Biochemist: The target is a putative 3-methyladenine DNA glycosylase from Chlorobium phaeovibrioides, and the binder is a nanobody, numbered sequentially.

Target: MERLEKQFFIIPTLQLATALLGKTFVRILPGNRVLKGRIVETEAYLGEGDEASHAWRGKTDRNAPMFEAPGTLYVYFVYGCHHLVNIVSEPRETAGAVLLRAMEPLEGQGFMERQRGTASASDLMSGPAKIAQALDINRSHSGSDLFSGEFFLENAPRIPENQIGTSSRIGISRGRELQWRKFVIGSPHLSQGQPS

Starting nanobody: QVQLVESGGGSAQPGGSLRLSCAVSGSIFGIGILGWFRQAPGKQRELVARIIDLIGMINYADSVKGRFTISRDNGWNTVYLQSNSLKPEDSAVYYCNVEEFNFLTMSEKNYWGQGTQVTVSS

Backbone model:
């Protein structure tokens, strides 16, 4: 399968959230071990108007990766022990990202099982923190690009529109009317959260 | 602003149960984390239970696992703590907590209720 290039990521955030479904996320570990997962669930996050402008002007080392070019990993640490993996989706100085919520394991399942402490395939990457743990992704990987190094996407046929589910995002209270969660209908690897 | 009001505290016998409720009002921006903490006299405030909806995780302190259950309604208007098999060492003021994480600024805000007393007779 061909590697996706920079141009794939230069589309509006909501379109990227949909376009990522079915693509293969690849991580090359030290020692050239390969991990692969098929993306089955995403969520879009956009800063709007004055909020985005204020975040850019007040950016810190912690949020700087969000303002990089589309196709940059943005990994942040929450709750003192969980990493969340995002793909930057808007032009520099604009705040937008797609959260990777769930993946189907394709290659490197033994490594993922050790990282997660489970042999159940449907429990390896069926949640955003599970993805980071299974793939051994942490804050040191924030700022990595998705086309020239150890992280990249392999192309795959676009998921037909009638197989794409849409709902409100999970775990937020504001913007609950927004249908910014995208998922592959019927996948056993989807996260178990309730839409807001 | 987020406001939290706890209720359901009171006295219990060992082995008894109490159901704590926390009314949540106001808007939570971004990612919300819902929890219960407690503080006994002379001790530091400690986590009892926490729901992290974003990642589908519920955490419990080891001292309450199997006895306490945290839950919430779908609208995030009320957070509950079902406290079963109560022991004298569970006596404390229980606080509802909401942690709000803003992914744009990488900043966190914590909101606390006033607390509700739980007393388990010795």
């Amino acid at each position: 399968m061909e590697r996706l290039e920079k141009q794939f990521f230069i589309i509006p955030t909501l379109q990227l959230a949909t376009a990522l479904l079915g693509k293969t996320f690849v991580r090359i570990l030290p020692g050239n071990r390969v991990l692969k997962g098929r993306i089955v669930e995403t969520e879009a996050y956009l800063g709007e108007g004055d909020e985005a402008s204020h975040a850019w002007r007040g950016k810190t080392d912690r949020n700087a990766p969000m303002f990089e070019a589309p196709g940059t990993l943005y990994v942040y640490f929450v709750y003192g022990c969980h990493h969340l993996v995002n793909i930057v989706s808007e032009p520099r100085e604009t705040a937008g990202a797609v959260l990777l919520r769930a993946m189907e394991p394709l290659e490197g399942q033994g490594f993922m099982e050790r990282q997660r402490g489970t042999a159940s395939a449907s429990d390896l990457m069926s949640g955003p923190a599970k993805i980071a743990q299974a793939l051994d992704i942490n804050r040191s990987h924030s700022g990595s690009d998705l086309f020239s190094g150890e992280f990249f996407l392999e192309n795959a046929p676009r998921i037909p529109e009638n197989q794409i589910g849409t709902s409100s995002r999970i775990g937020i209270s504001r913007g609950r009317e927004l249908q910014w969660r995208k998922f592959v209908i019927g996948s056993p690897h989807l996260s178990q959260g309730q839409p807001s | 602003q987020v406001q939290l009001v706890e209720s359901g505290g009171g006295s219990a016998q060992p082995g008894g149960s109490l159901r704590l409720s926390c009314a949540v009002s106001g808007s939570i921006f971004g990612i919300g984390i819902l929890g219960w903490f407690r503080q006994a006299p002379g001790k530091q405030r400690e986590l009892v239970a926490r729901i992290i909806d974003l990642i589908g995780m519920i955490n419990y302190a080891d001292s309450v696992k199997g006895r306490f259950t945290i839950s919430r309604d779908n609208g995030w208007n009320t957070v509950y703590l079902q406290s079963n098999s109560l022991k004298p060492e569970d006596s404390a003021v229980y606080y509802c907590n909401v942690e709000e994480f803003n992914f744009l600024t990488m900043s966190e805000k914590n909101y606390w209720g006033q607390g509700t007393q739980v007393t388990v007779s010795s």

What is the site like?

Structural biologist: Target strands present Y45, Y74, Y76 and L84, bordered by loops carrying E51 to W56, Y79, and I170 to R176. All three nanobody CDRs reach this site. The structures and effects here all come from computer prediction, not measurement.

Biochemist: The first round mutates the nanobody: D to S at position 53, L to M at 54, N to T at 102 and L to F at 104. Is binding better or worse?

Structural biologist: Predicted to be worse, with no reliable placement, so we keep the starting design. It nestles L54 against target L84, and L104 against target G47, E51 and M66. Either fit might suffer, but no single mutation can be blamed.

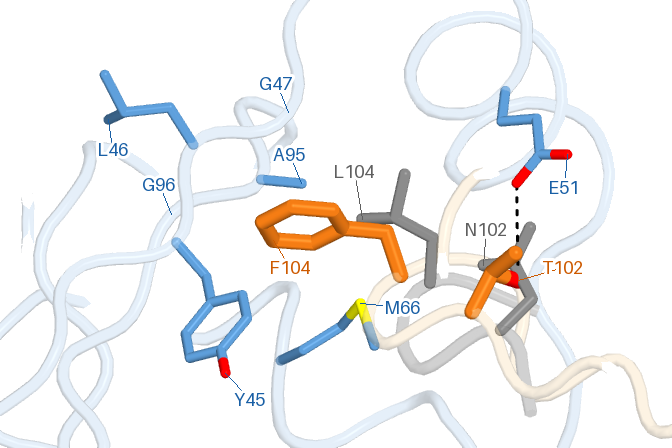
L to F at 104 and N to T at 102 near target G47, E51 and M66, with old side chains gray, new ones orange and target residues blue. Each close-up shows one of several predicted models, with close polar atoms joined by dashes; the text counts only contacts that most of the models share.

Biochemist: Say whether I to H at position 31, in CDR1, raises binding.

Structural biologist: It does in the prediction, making this the current lead. Isoleucine only grazes target Y76 and G171. Histidine lies against target Y45, G171 and I172 and hydrogen-bonds to Y45, so a ring with polar nitrogens seems to suit this spot.

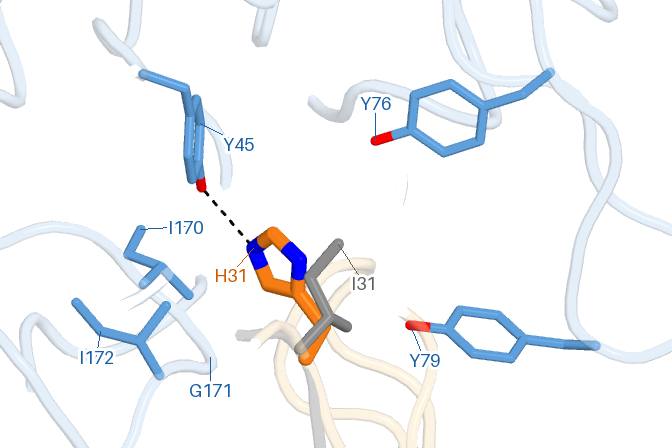
I to H at 31, with target Y45, G171 and I172.

Biochemist: What happens with S to V at position 27 and L to T at 54?

Structural biologist: Predicted binding gets far weaker, and the complex is uncertain. Valine lacks the hydroxyl serine offers for hydrogen bonding to target R174, and threonine has less reach than leucine toward target Y79 and L84. Either could matter.

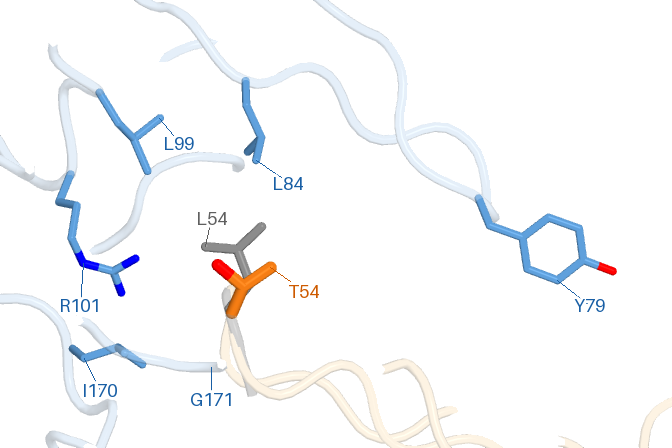
L to T at 54, with target Y79, L84 and R101.

Biochemist: Your verdict on E to I at position 99 with L to I at 104, both in CDR3?

Structural biologist: Much tighter, as modelled, so both carry forward. Glutamate hardly reaches target Y79, whereas I99 rests against it, plausibly a better partner for an aromatic ring. Position 104 keeps target M66 and trades S53 and a backbone hydrogen bond to N63 for Y45. The mutations share the credit.

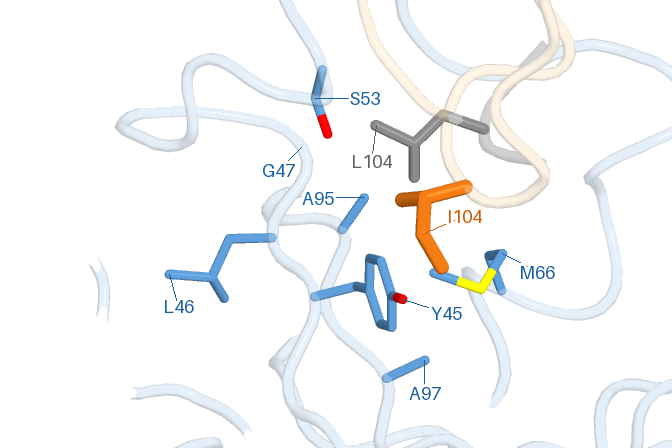
L to I at 104, with target Y45, S53 and M66.

Biochemist: Does binding survive L to P at position 54, in CDR2?

Structural biologist: No, it is predicted to weaken greatly, with no trustworthy arrangement. Leucine touches target L84 while its backbone hydrogen-bonds to target R101. Proline shortens the side chain and constrains the backbone, perhaps spoiling both.

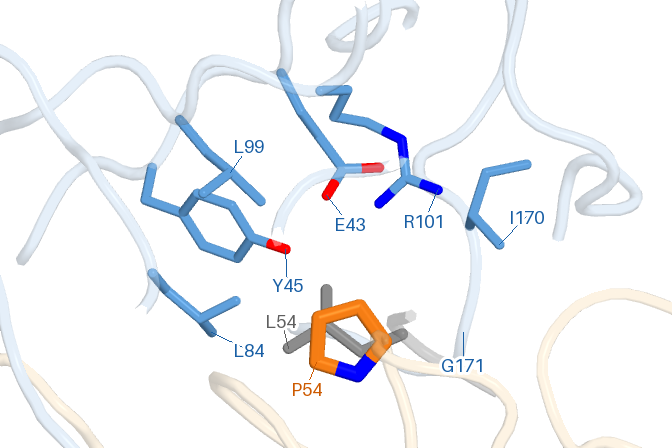
L to P at 54, with target L84 and R101.

Biochemist: Would I to Q at position 99 bind better or worse than the current lead?

Structural biologist: Worse, by prediction, so isoleucine stays. Glutamine loses target Y79 and finds no stable partner. Like the original glutamate it is polar, suggesting that this ring prefers a hydrophobic neighbour.

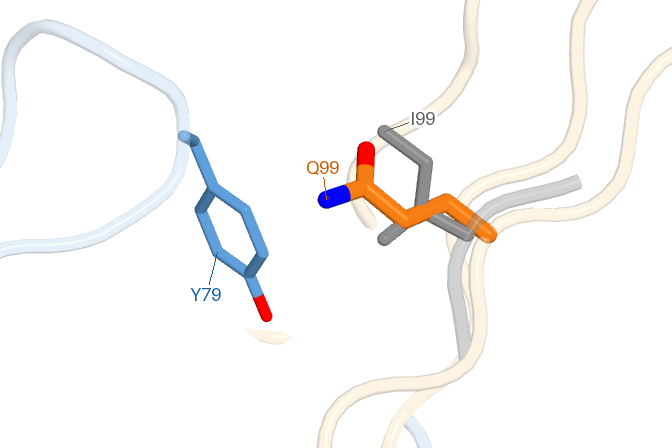
I to Q at 99, beside target Y79.

Biochemist: Take F to R at position 29, G to Y at 32, I to Y at 33 and M to I at 106. Does binding rise?

Structural biologist: It doesn't; the prediction is far poorer and the placement unreliable. Arginine replaces a ring touching target H54 and R174, risking charge repulsion. The tyrosines add bulk near target G171 and Y79, and branched isoleucine may fit target R62, N63 and Y76 less well than flexible methionine. These possibilities can't be separated.

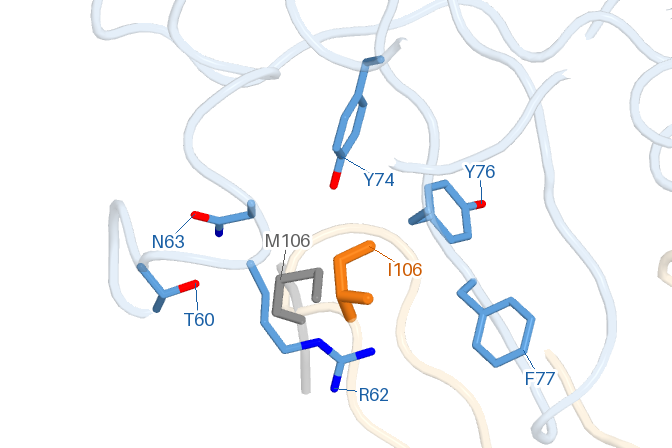
M to I at 106, with target R62, N63 and Y76.

Biochemist: What happens with G to E at position 30 and I to L at 99?

Structural biologist: Expected binding falls sharply, with no dependable docking. Glycine makes a backbone hydrogen bond with target A52, where a side chain may not fit. Leucine also reshapes the contact with target Y79, so the cause stays open.

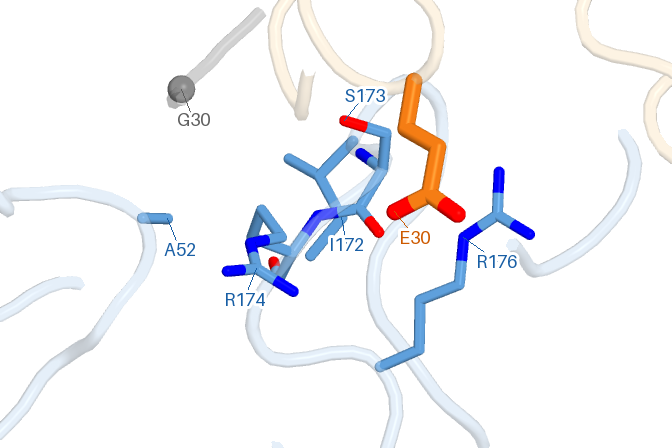
G to E at 30, laid onto the earlier design's pose, with target A52, S173 and R174.

Biochemist: Next are I to A at position 33, F to A at 101, F to I at 103 and T to R at 105. Tighter, looser or the same?

Structural biologist: Tighter in the model, and all four join the current lead. A33 still meets target Y79, and A101 keeps target Y76 while swapping V78 for Y79. I103 gives up target N86 and L99 but retains Y45, Y76 and L84. Position 105 keeps target W56, leaves S53 and now hydrogen-bonds to the A55 backbone. Smaller side chains may seat the loops better, but none is tested alone.

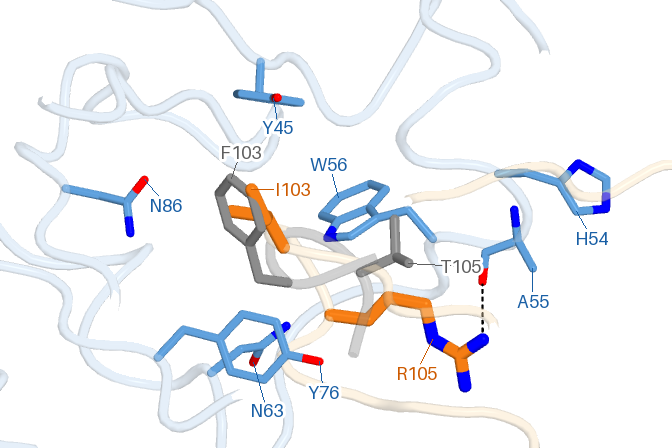
F to I at 103 and T to R at 105, with target Y45, A55, W56 and Y76.

Biochemist: Does binding survive I to V at position 99 with M to L at 106 intact?

Structural biologist: No, predicted binding weakens, and we keep neither. Valine still touches target Y79, and leucine keeps target R62, Y74 and Y76 while adding N63. Nearby, nanobody I103 loses target L84 and nanobody E108 loses its hydrogen bond to target Y76, so the cost may be indirect.

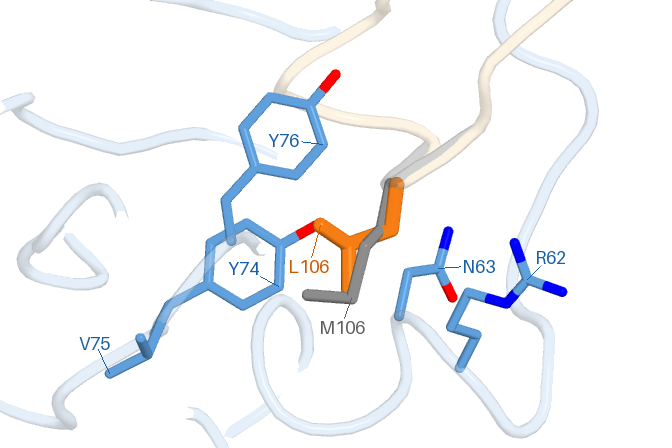
M to L at 106, with target R62, Y74 and Y76.

Biochemist: Is S to I at position 27 worth ordering?

Structural biologist: It is predicted to bind worse, so serine stays. Serine only brushes target R174 here, and isoleucine makes no lasting contact. Nanobody F29 also slips off target H54 and R174, hinting that a small polar residue helps position CDR1.

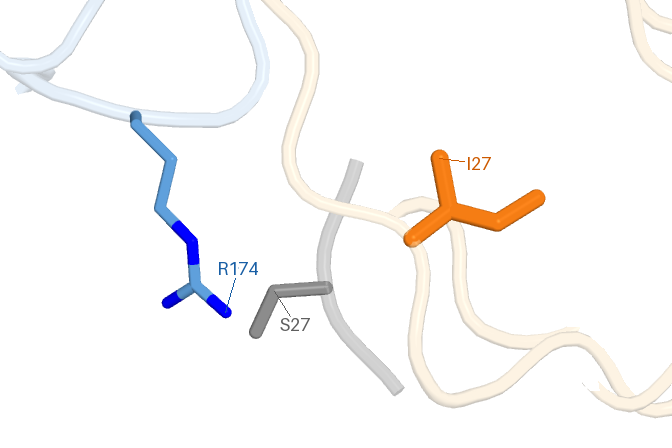
S to I at 27, beside target R174.

Biochemist: Say whether N to F at position 102 raises binding.

Structural biologist: It does, computationally, giving a new current lead. Asparagine hydrogen-bonds to the backbone of target S53 and H54. Phenylalanine forfeits that but lies over target A52 and S53, while nanobody F29 gains target E51 and nanobody E108 settles against target Y76. The added nonpolar contact apparently outweighs the lost bonds.

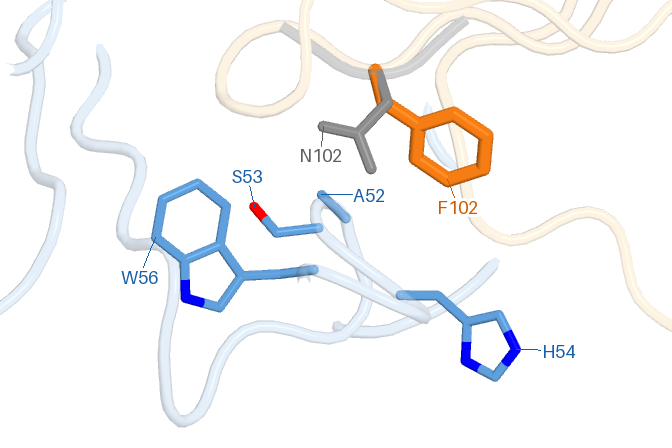
N to F at 102, with target A52, S53 and H54.

Biochemist: What happens with R to Y at position 50, in CDR2?

Structural biologist: Modelled binding gets weaker, so arginine stays. It just skims target Y79, and tyrosine holds nothing consistently. The newly gained contacts of nanobody F29 and E108 disappear, though the local contacts don't explain why.

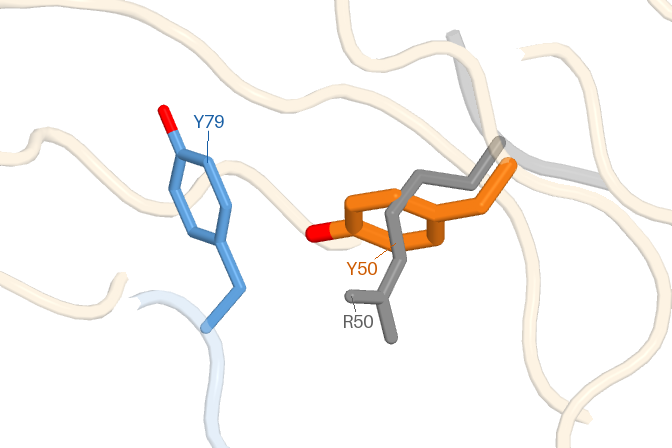
R to Y at 50, beside target Y79.

Biochemist: Your verdict on D to N at position 53?

Structural biologist: Looser, as predicted, so we keep aspartate. It scarcely meets target I170 and G171, while asparagine sits against G171. However, nanobody F29 loses target E51, and nanobody I103 and E108 come away from target Y76. The charge may help hold the overall arrangement.

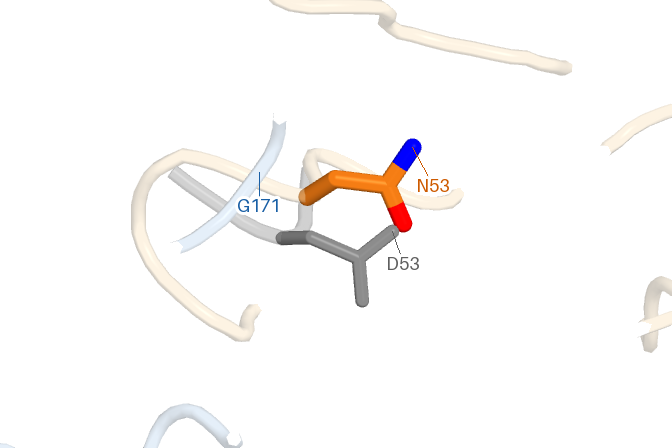
D to N at 53, beside target G171.

Biochemist: Does binding survive A to G at position 101 with R to P at 105?

Structural biologist: No, the prediction is far weaker. Without alanine's methyl, position 101 loses target Y79 and nearly leaves Y76. Proline keeps target H54 and W56 but loses A55 and arginine's hydrogen bond to the H54 backbone. Nanobody H31 also abandons target Y45 for Y76 and Y79. Either mutation could distort CDR3.

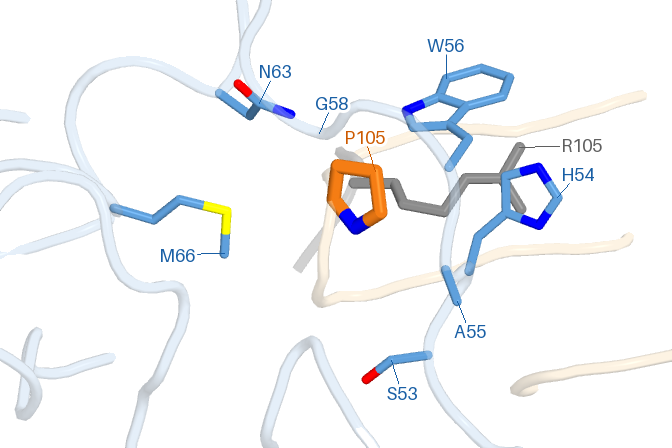
R to P at 105, with target H54, A55 and W56.

Biochemist: Which design is best overall?

Structural biologist: The one from round twelve, with H31, A33, I99, A101, F102, I103, I104 and R105. Its interface is confidently modelled, and its predicted binding far exceeds the starting design's.

Final nanobody: QVQLVESGGGSAQPGGSLRLSCAVSGSIFGHGALGWFRQAPGKQRELVARIIDLIGMINYADSVKGRFTISRDNGWNTVYLQSNSLKPEDSAVYYCNVIEAFIIRMSEKNYWGQGTQVTVSS

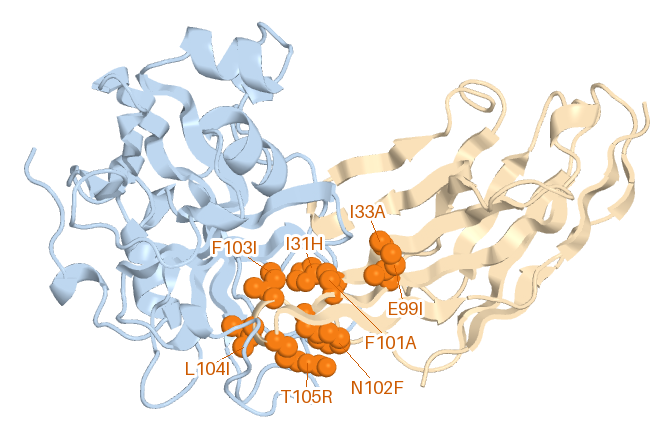
The final complex, target pale blue and nanobody pale orange, with side chains that differ from the start as orange spheres.

Biochemist: So what does this target want from a binder?

Structural biologist: The predictions favor nonpolar contact with its tyrosines, supported by hydrogen bonds. Single mutations support histidine at 31 against target Y45, leucine at 54 against target L84, isoleucine at 99 against target Y79, and phenylalanine at 102 over target A52 and S53. Grouped mutations suggest alanine at 33 and 101 beside target Y79, isoleucine at 103 and 104 around target Y45, arginine at 105 along target H54 to W56, and methionine at 106 against target Y74 and Y76.

They also favor keeping nanobody S27, R50 and D53, however modest their contacts look. They argue against proline at 54, a polar residue at 99 and, less certainly, added bulk at glycines 30 and 32 or glycine at 101 paired with proline at 105.